# Side-chain requirements of a minibinder at the exposed strand of a DUF3572 protein

An exposed β-strand is a difficult surface to recognize. Its backbone offers much the same hydrogen bonds as any other strand, so a partner must draw specificity from the surrounding side chains. In this DUF3572 family protein from Rhizobiaceae, the strand Leu60–Glu61–Phe62 places an acid between two hydrophobic residues, with loops and a helix alongside.

Target sequence: MNDNDRIGAEISRVMNDARNDNAPVQVNDLVAALALRFQLDALIIEQMIIDEATIGGIALEFGNRHN

Starting 78-residue binder: QRDRSYYLFAFTADPDGRIQGLNNAQPELLPALSELVARIRAGELERAEVEARFRGRPVLVTLTRRDGRYHARVDRLD

Co-folded model of the target and the binder:
Amino acid sequence: MNDNDRIGAEISRVMNDARNDNAPVQVNDLVAALALRFQLDALIIEQMIIDEATIGGIALEFGNRHN
Amino acid sequence: QRDRSYYLFAFTADPDGRIQGLNNAQPELLPALSELVARIRAGELERAEVEARFRGRPVLVTLTRRDGRYHARVDRLD
């Protein structure tokens, strides 16, 4: 099992949590956590997040949460 | 700080223009999204935008048609 499969599974779990909570995914936070955990390029991870959210109909939030 | 959050999401629409596949949608945006789908279809456009209100603030809602889906971006105008 490669890191892309494990990252994909984690992104899917986060998307399911966002759907259940009716809340957007905070992309900057998720990218930072996954890039650290999997030692992978943040731009690659960001694209994986966008692709999965697009398929799942999950809203993404970019930028600074406090405004 | 000056950086503003913005939102991205994607959806499809049935032949009648009903929005589908948006699983944590904000209902307040549905009229703007429906209007943009109708404009894109009627004009065979790749992109359209409209000013709207969202949570009491002026926003710009932009749709781009790509890969059989509508991709939305919502930016604050204030």
């Amino acid at each position: 099992m490669n890191d892309n499969d494990r990252i994909g599974a984690e992104i899917s779990r986060v998307m399911n949590d966002a759907r259940n909570d009716n809340a957007p995914v905070q992309v900057n936070d998720l990218v930072a956590a996954l890039a650290l955990r999997f030692q992978l390029d943040a731009l690659i991870i960001e694209q994986m997040i966008i692709d999965e959210a697009t398929i799942g109909g999950i809203a993404l939030e970019f930028g600074n949460r406090h405004n | 700080q000056r950086d503003r959050s913005y939102y991205l999401f994607a959806f499809t629409a049935d032949p009648d223009g009903r929005i589908q596949g948006l699983n944590n949608a904000q209902p307040e945006l549905l009229p703007a999204l429906s209007e943009l789908v109708a404009r894109i279809r009627a004009g065979e456009l790749e992109r359209a935008e409209v000013e709207a209100r969202f949570r009491g603030r002026p926003v710009l809602v932009t749709l781009t048609r790509r890969d059989g889906r509508y991709h939305a971006r919502v930016d604050r105008l204030d």

All structures and outcomes described here are model predictions, untested by experiment.

Initially, the binder's first strand paired with the target through backbone hydrogen bonds from Tyr6 to target Phe62 and from Leu8 to target Leu60. Binder loop residues Asn23 and Asn24 held the neighbouring target loops. Mutations always refer to the binder, and each mutant was compared with the parent, the best design up to that point.

## N24H + R76Q

The N24H + R76Q form of the binder was predicted to grip the target less tightly. Binder Asn24 had hydrogen-bonded to the backbone of target Ala23 and Ala59, whereas Arg76, on the fifth strand, had no persistent contact. The mutant could not be placed reliably. Loss of the bridging amide is a plausible cause, although the two mutations were not separated.

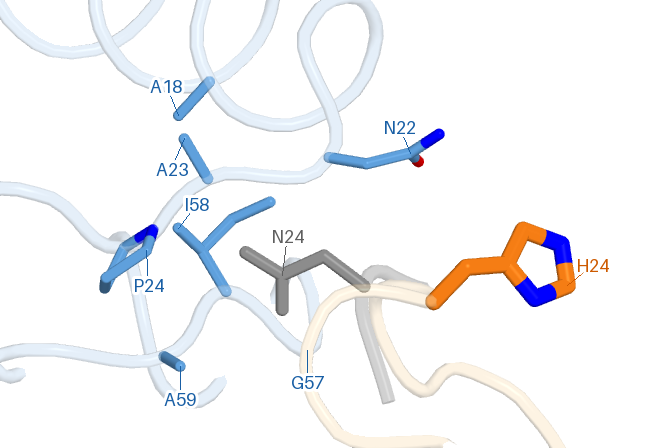
N24H near target Ala23 and Ala59, with the old side chain gray, the new one orange and target residues blue. Throughout, dashed lines are the polar contacts of just the one model drawn; a bond that most other predictions lack is treated as absent in the text.

## N24S

Predicted binding with N24S worsened, and the binding mode became uncertain. Besides its hydrogen bonds, binder Asn24 had rested against target Asn22, Ile58 and Ala59. Serine is polar but shorter, and probably could not span the two target loops.

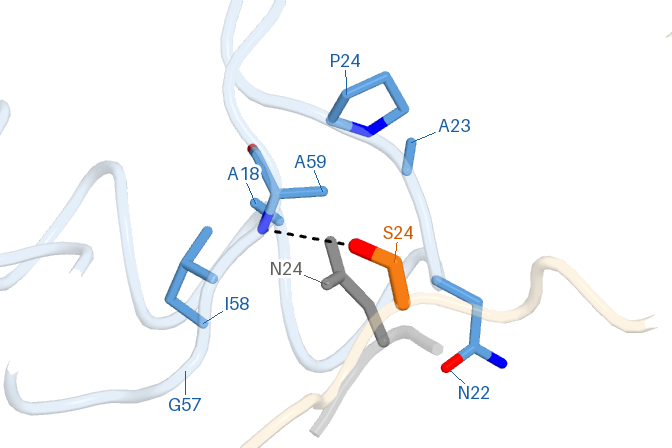
N24S amid target Asn22, Ala23, Ile58 and Ala59.

## R76Y

When R76Y was examined, modelled binding was enhanced. Neither arginine nor tyrosine at this fifth-strand position touched the target consistently, so the contacts did not explain the gain. Tyrosine favors β-structure and may have supported the binder's own sheet. This mutant became the parent.

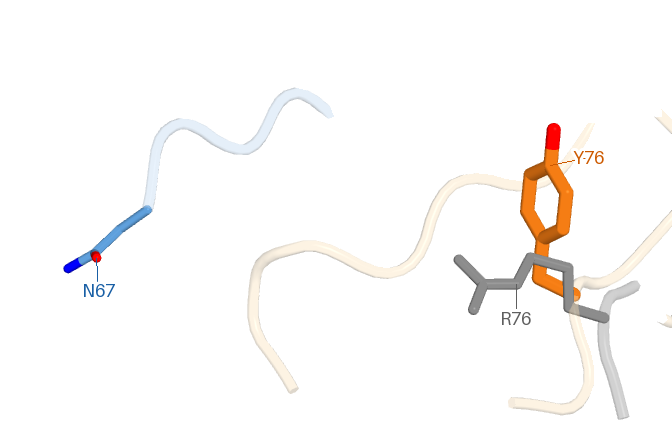
R76Y with target Asn67.

## Y6W

The computed interaction made by the Y6W mutant lost strength against the parent. Binder Tyr6 had both paired with the backbone of target Phe62 and leaned on that residue. Tryptophan preserves aromatic character, yet no dependable complex emerged in this background, for reasons the contacts left unclear.

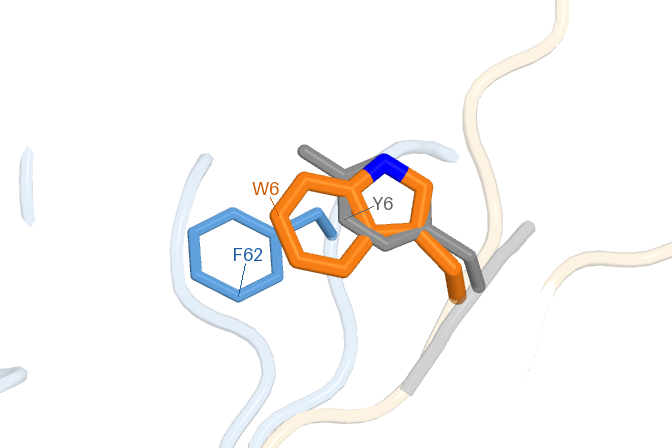
Y6W beside target Phe62.

## R2E + L8M

R2E + L8M weakened predicted affinity, leaving the binder without a well-defined position. Binder Arg2 had made no lasting contact, but Leu8 had paired with target Leu60 and lain against target Phe62. A more flexible methionine may have fitted less snugly, although the charge reversal could also have contributed.

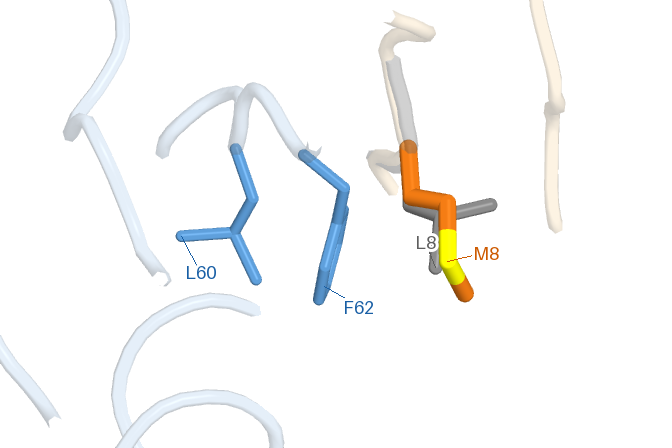
L8M beside target Leu60 and Phe62.

## R2M + Y6L

R2M + Y6L weakened modelled binding, and the docking was again unreliable. The pair removed a charge from the binder's N-terminal loop and the aromatic ring that had met target Phe62. Leucine may offer too little flat surface there, but its effect was not isolated.

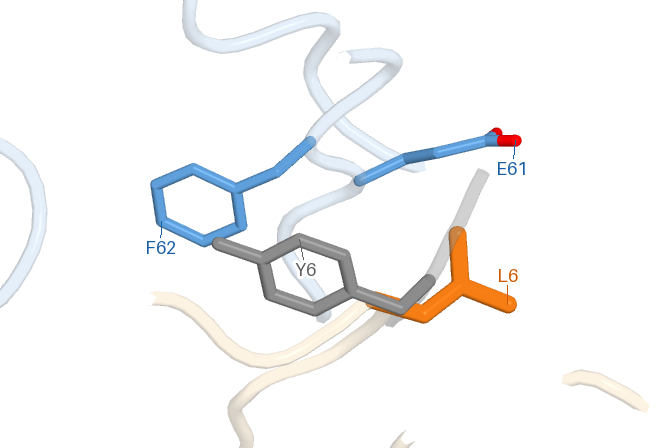
Y6L near target Glu61 and Phe62.

## R69W

The R69W mutant was expected to hold the target less tightly. Binder Arg69, on the fifth strand, had only grazed the target helix at Thr54 and Ile55. With tryptophan no credible arrangement was found, suggesting that this margin suited a flexible, charged chain better than a rigid ring.

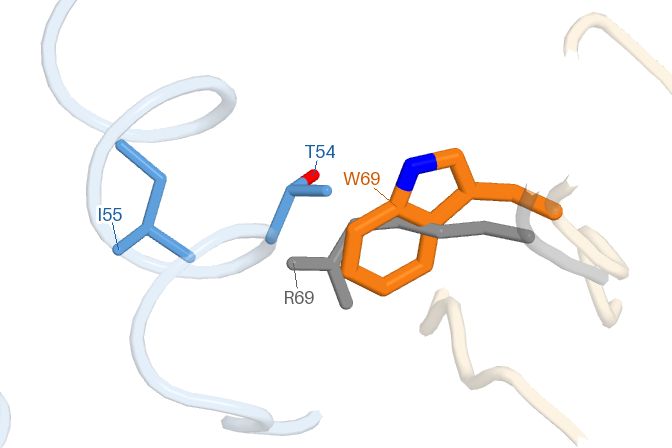
R69W near target Thr54 and Ile55.

## R2Y + R69E

Computed binding with R2Y + R69E worsened, and the complex was poorly defined. Binder Arg2 had lacked a stable contact, and Arg69 had touched the target helix only lightly. Exchanging both for a ring and an acid may have been electrostatically unfavorable against this acid-rich target.

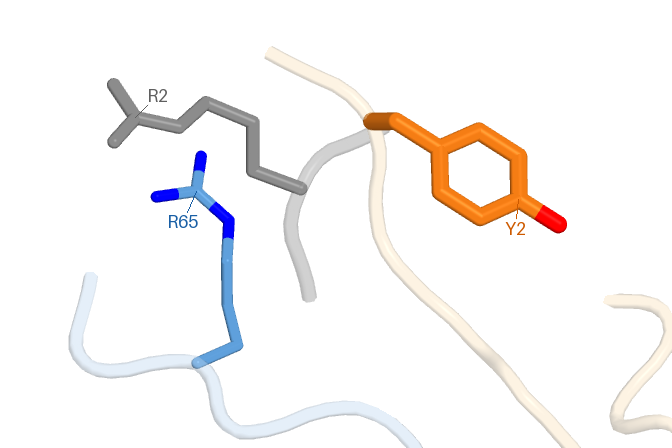
R2Y near target Arg65, with the mutant overlaid on the parent's pose.

## G21N + N23D

With G21N + N23D, predicted binding was enhanced. Binder Asp23 kept the backbone pairing with target Gly57 and gave up a hydrogen bond to target Gly56, but formed a salt bridge with target Arg19, which asparagine had merely touched. Binder Asn21, like the glycine before it, only brushed target Gly57. Elsewhere, binder Arg55 gained a salt bridge to target Glu61. Charge pairing plausibly helped, and both mutations were carried forward.

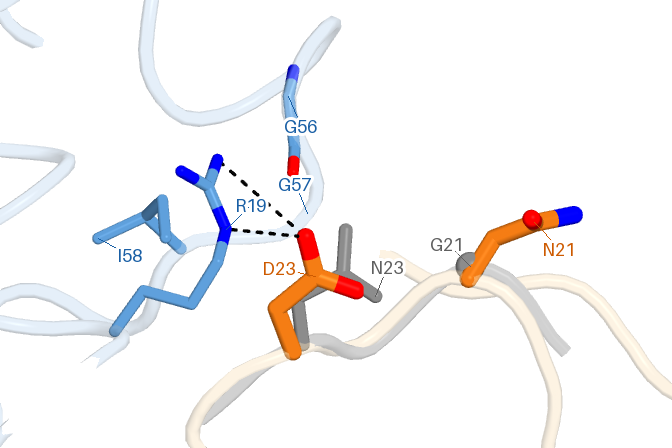
G21N + N23D near target Arg19, Gly56 and Gly57.

## D3Q + L22T

The modelled interaction of the D3Q + L22T mutant lost much of the parent's strength, and its geometry was unresolved. Both binder loop residues had made only glancing contacts, Asp3 with target Asn64 and Leu22 with target Gly57 to Ala59. These scarcely explained so large a loss, though Leu22 may have helped shape its loop.

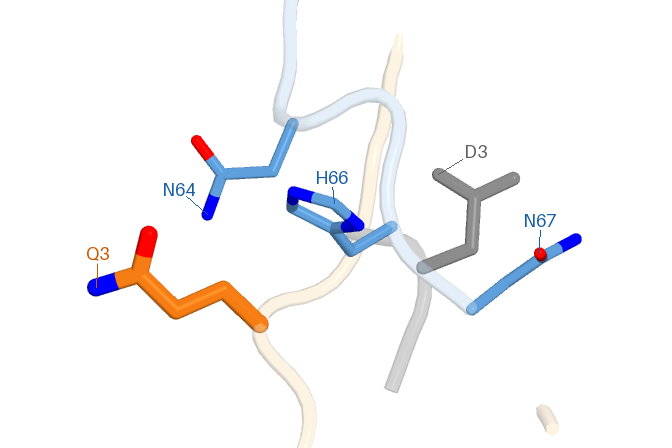
D3Q near target Asn64, His66 and Asn67, with the mutant superimposed on the parent's pose.

## N21L

N21L sharply reduced predicted affinity and yielded no trustworthy complex. Binder Asn21 had hardly reached target Gly57, so an indirect effect seems likely. Glycine and asparagine, the residues tolerated here, both adopt turn conformations that leucine disfavors.

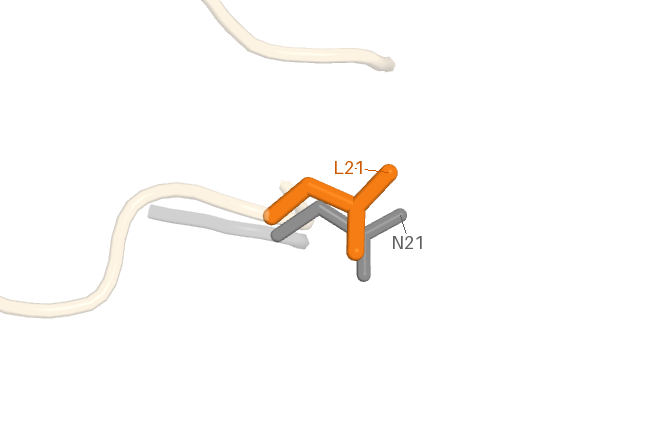
N21L, with no target residue close enough to be drawn.

## Y6W in the Asn21, Asp23 and Tyr76 background

Y6W strengthened computed binding on this occasion and entered the parent. Binder Trp6 retained tyrosine's backbone pairing and side-chain contact with target Phe62, while binder Tyr7 lost contact with target Pro24. The larger ring may have covered Phe62 better. Since the same mutation had been unfavorable earlier, its benefit evidently depended on the loop carrying Asn21 and Asp23.

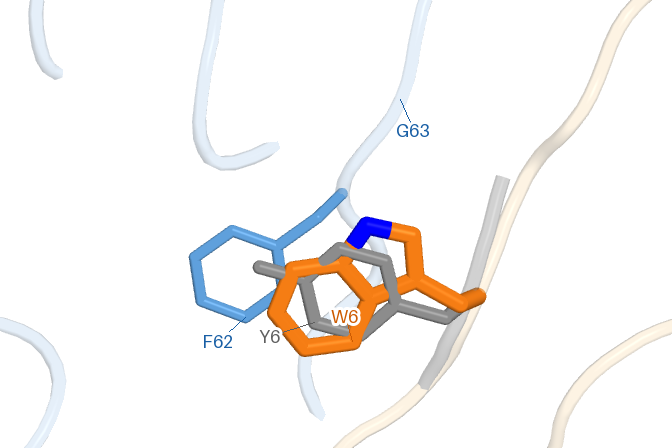
Y6W beside target Phe62 and Gly63.

## A10V + A25R

The A10V + A25R form was predicted to grip far less tightly and could not be positioned with confidence. Binder Ala10, on the first strand, had sat against target Thr54, and loop residue Ala25 had skimmed target Asn22. Both replacements added bulk, and either could have caused crowding.

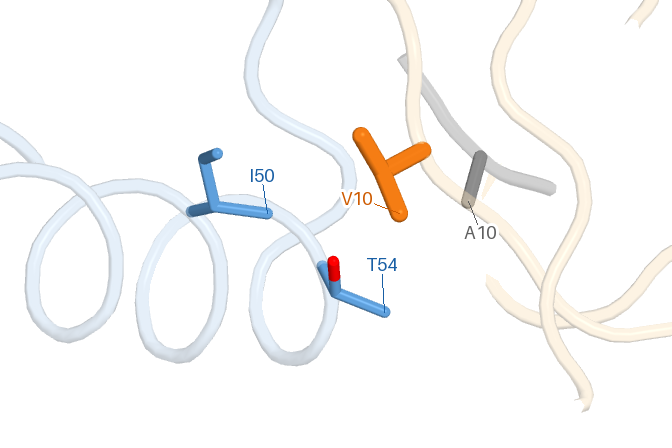
A10V near target Ile50 and Thr54.

## F9T

Modelled binding with F9T worsened greatly, leaving the mode of association unclear. Binder Phe9 had covered target Ala59. Although threonine suits a β-strand, it probably could not replace the ring's broad hydrophobic surface over so small a residue.

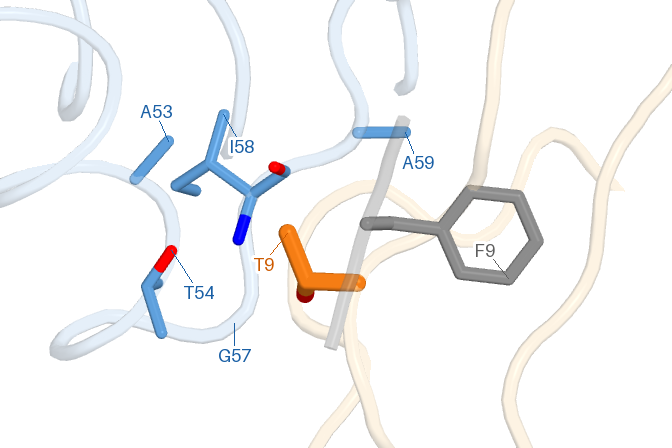
F9T near target Thr54, Ile58 and Ala59.

## W6Y + D23H

On introducing W6Y + D23H, predicted binding was greatly diminished. Binder Tyr6 kept the contacts with target Phe62. His23 touched target Arg19, Gly57 and Ile58 and preserved the backbone pairing, but the salt bridge disappeared, as did a hydrogen bond from binder Gln26 to the backbone of target Asn22. Reversing the favorable Trp6 mutation and removing the charge may both have contributed.

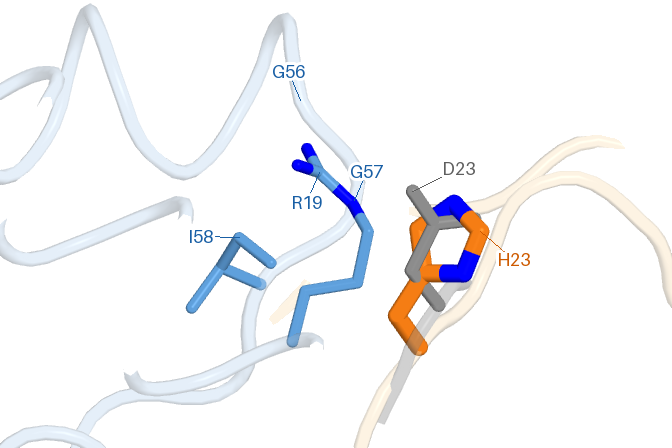
D23H near target Arg19, Gly57 and Ile58.

## D3F + D23S

The computed interaction of the D3F + D23S mutant was weaker than the parent's. Binder Asp3 had by then settled against target Arg65, whereas Phe3 only brushed target Asn64 and His66. Ser23 replaced the salt bridge with hydrogen bonds to target Arg19 and Gly56, and binder Gln26 again lost its bond. Neutral groups apparently did not compensate for removing acids beside target arginines.

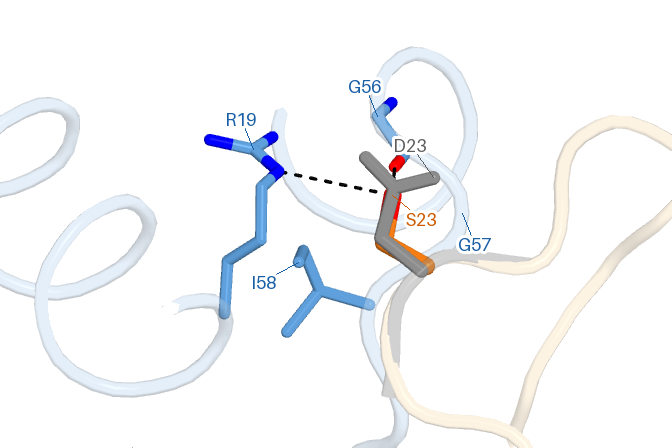
D23S near target Arg19, Gly56 and Gly57.

## Y7R

Y7R markedly lowered predicted affinity. Binder Tyr7 had lain against target Glu61. Arginine touched both Glu61 and target Pro24 but formed no salt bridge, and binder Ser5 lost its hydrogen bond to Glu61. The ring may have organized this patch in a way that an opposite charge could not.

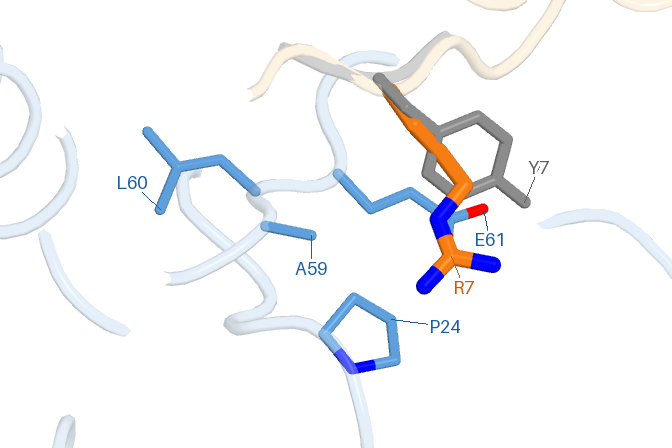
Y7R near target Pro24 and Glu61.

## Q26M + P27R

Q26M + P27R strengthened modelled binding, and both mutations were retained. Binder Met26 exchanged glutamine's hydrogen bond to target Asn22 for nonpolar contact with target Pro24 and Ala59. Position 27, in the binder's first helix, had no steady contact before or after. Binder Tyr7 regained target Pro24, while Asp23 left target Arg19 and Gly57 to contact Ala59 and hydrogen-bond to its backbone. Hydrophobic burial may have outweighed the lost salt bridge, although a contribution from Arg27 could not be excluded.

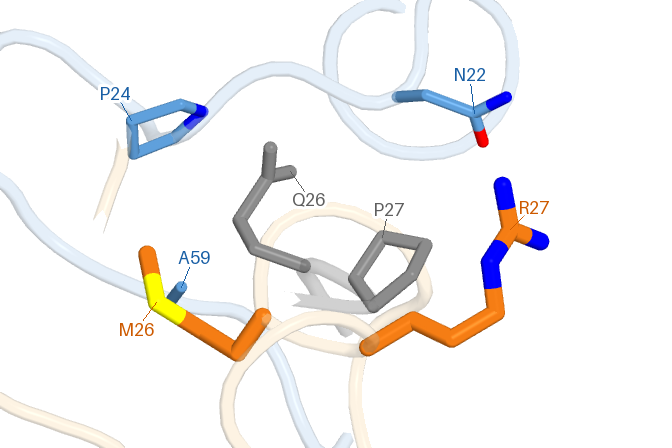
Q26M + P27R near target Asn22, Pro24 and Ala59.

## D23H + Y76R

The D23H + Y76R form was predicted to grip about as tightly as the parent, which was kept. Binder His23 preserved aspartate's contacts with target Ile58 and Ala59 and added hydrogen bonds to the backbone of target Ala18 and Asp21. Position 76 remained without steady contact. Elsewhere, binder Tyr7 hydrogen-bonded to target Glu61, and binder Ala25 met target Pro24. With no salt bridge left to lose, histidine may have been easier to accommodate, or the two mutations may have offset each other.

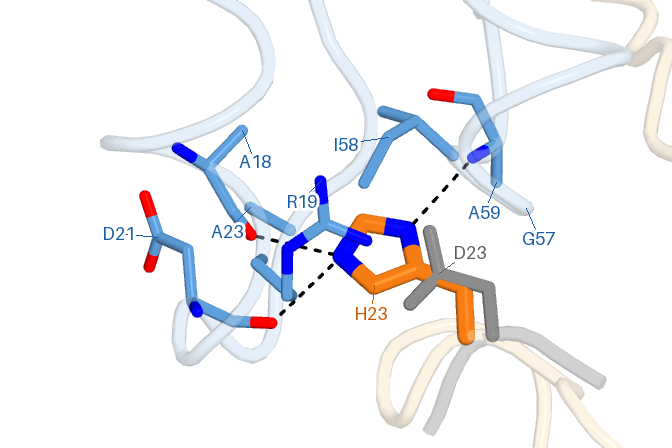
D23H near target Ala18, Asp21, Ile58 and Ala59.

## The resulting design

The best design carried Y6W, G21N, N23D, Q26M, P27R and R76Y. It was predicted to bind far better than the starting binder, with a confidently modelled interface.

Final sequence: QRDRSWYLFAFTADPDGRIQNLDNAMRELLPALSELVARIRAGELERAEVEARFRGRPVLVTLTRRDGRYHARVDYLD

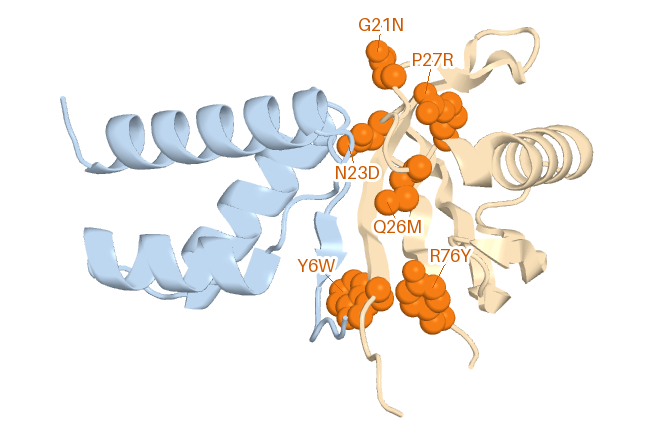
The final complex, with the target pale blue, the binder pale orange and the mutated side chains as orange spheres.

## What the predictions favor at this site

The predictions favored a binder strand paired with target Leu60 and Phe62 and lined with hydrophobic side chains. Phe62 was met by binder Leu8 and an aromatic residue at position 6, with tryptophan preferred only after the loop had changed. Binder Tyr7 covered target Pro24 and Glu61, Ser5 hydrogen-bonded to Glu61, and Phe9 covered target Ala59. Binder Ala10 and Arg69 adjoined target Thr54, while Asp3 held target His66.

In the binder loop, the models favored a turn-compatible residue at position 21, Asn24 over serine when tested, and hydrophobic Met26, introduced with Arg27, against target Pro24 and Ala59. Position 23 suited a polar residue, with aspartate's charge apparently useful while it faced target Arg19.

The clearest mutations to avoid were those removing the rings at binder positions 7 and 9, or placing leucine at 21 or tryptophan at 69. Added bulk at 10 and 25 was unfavorable in combination. Even positions with little target contact altered predicted binding, so each mutation is best judged in the background that will carry it.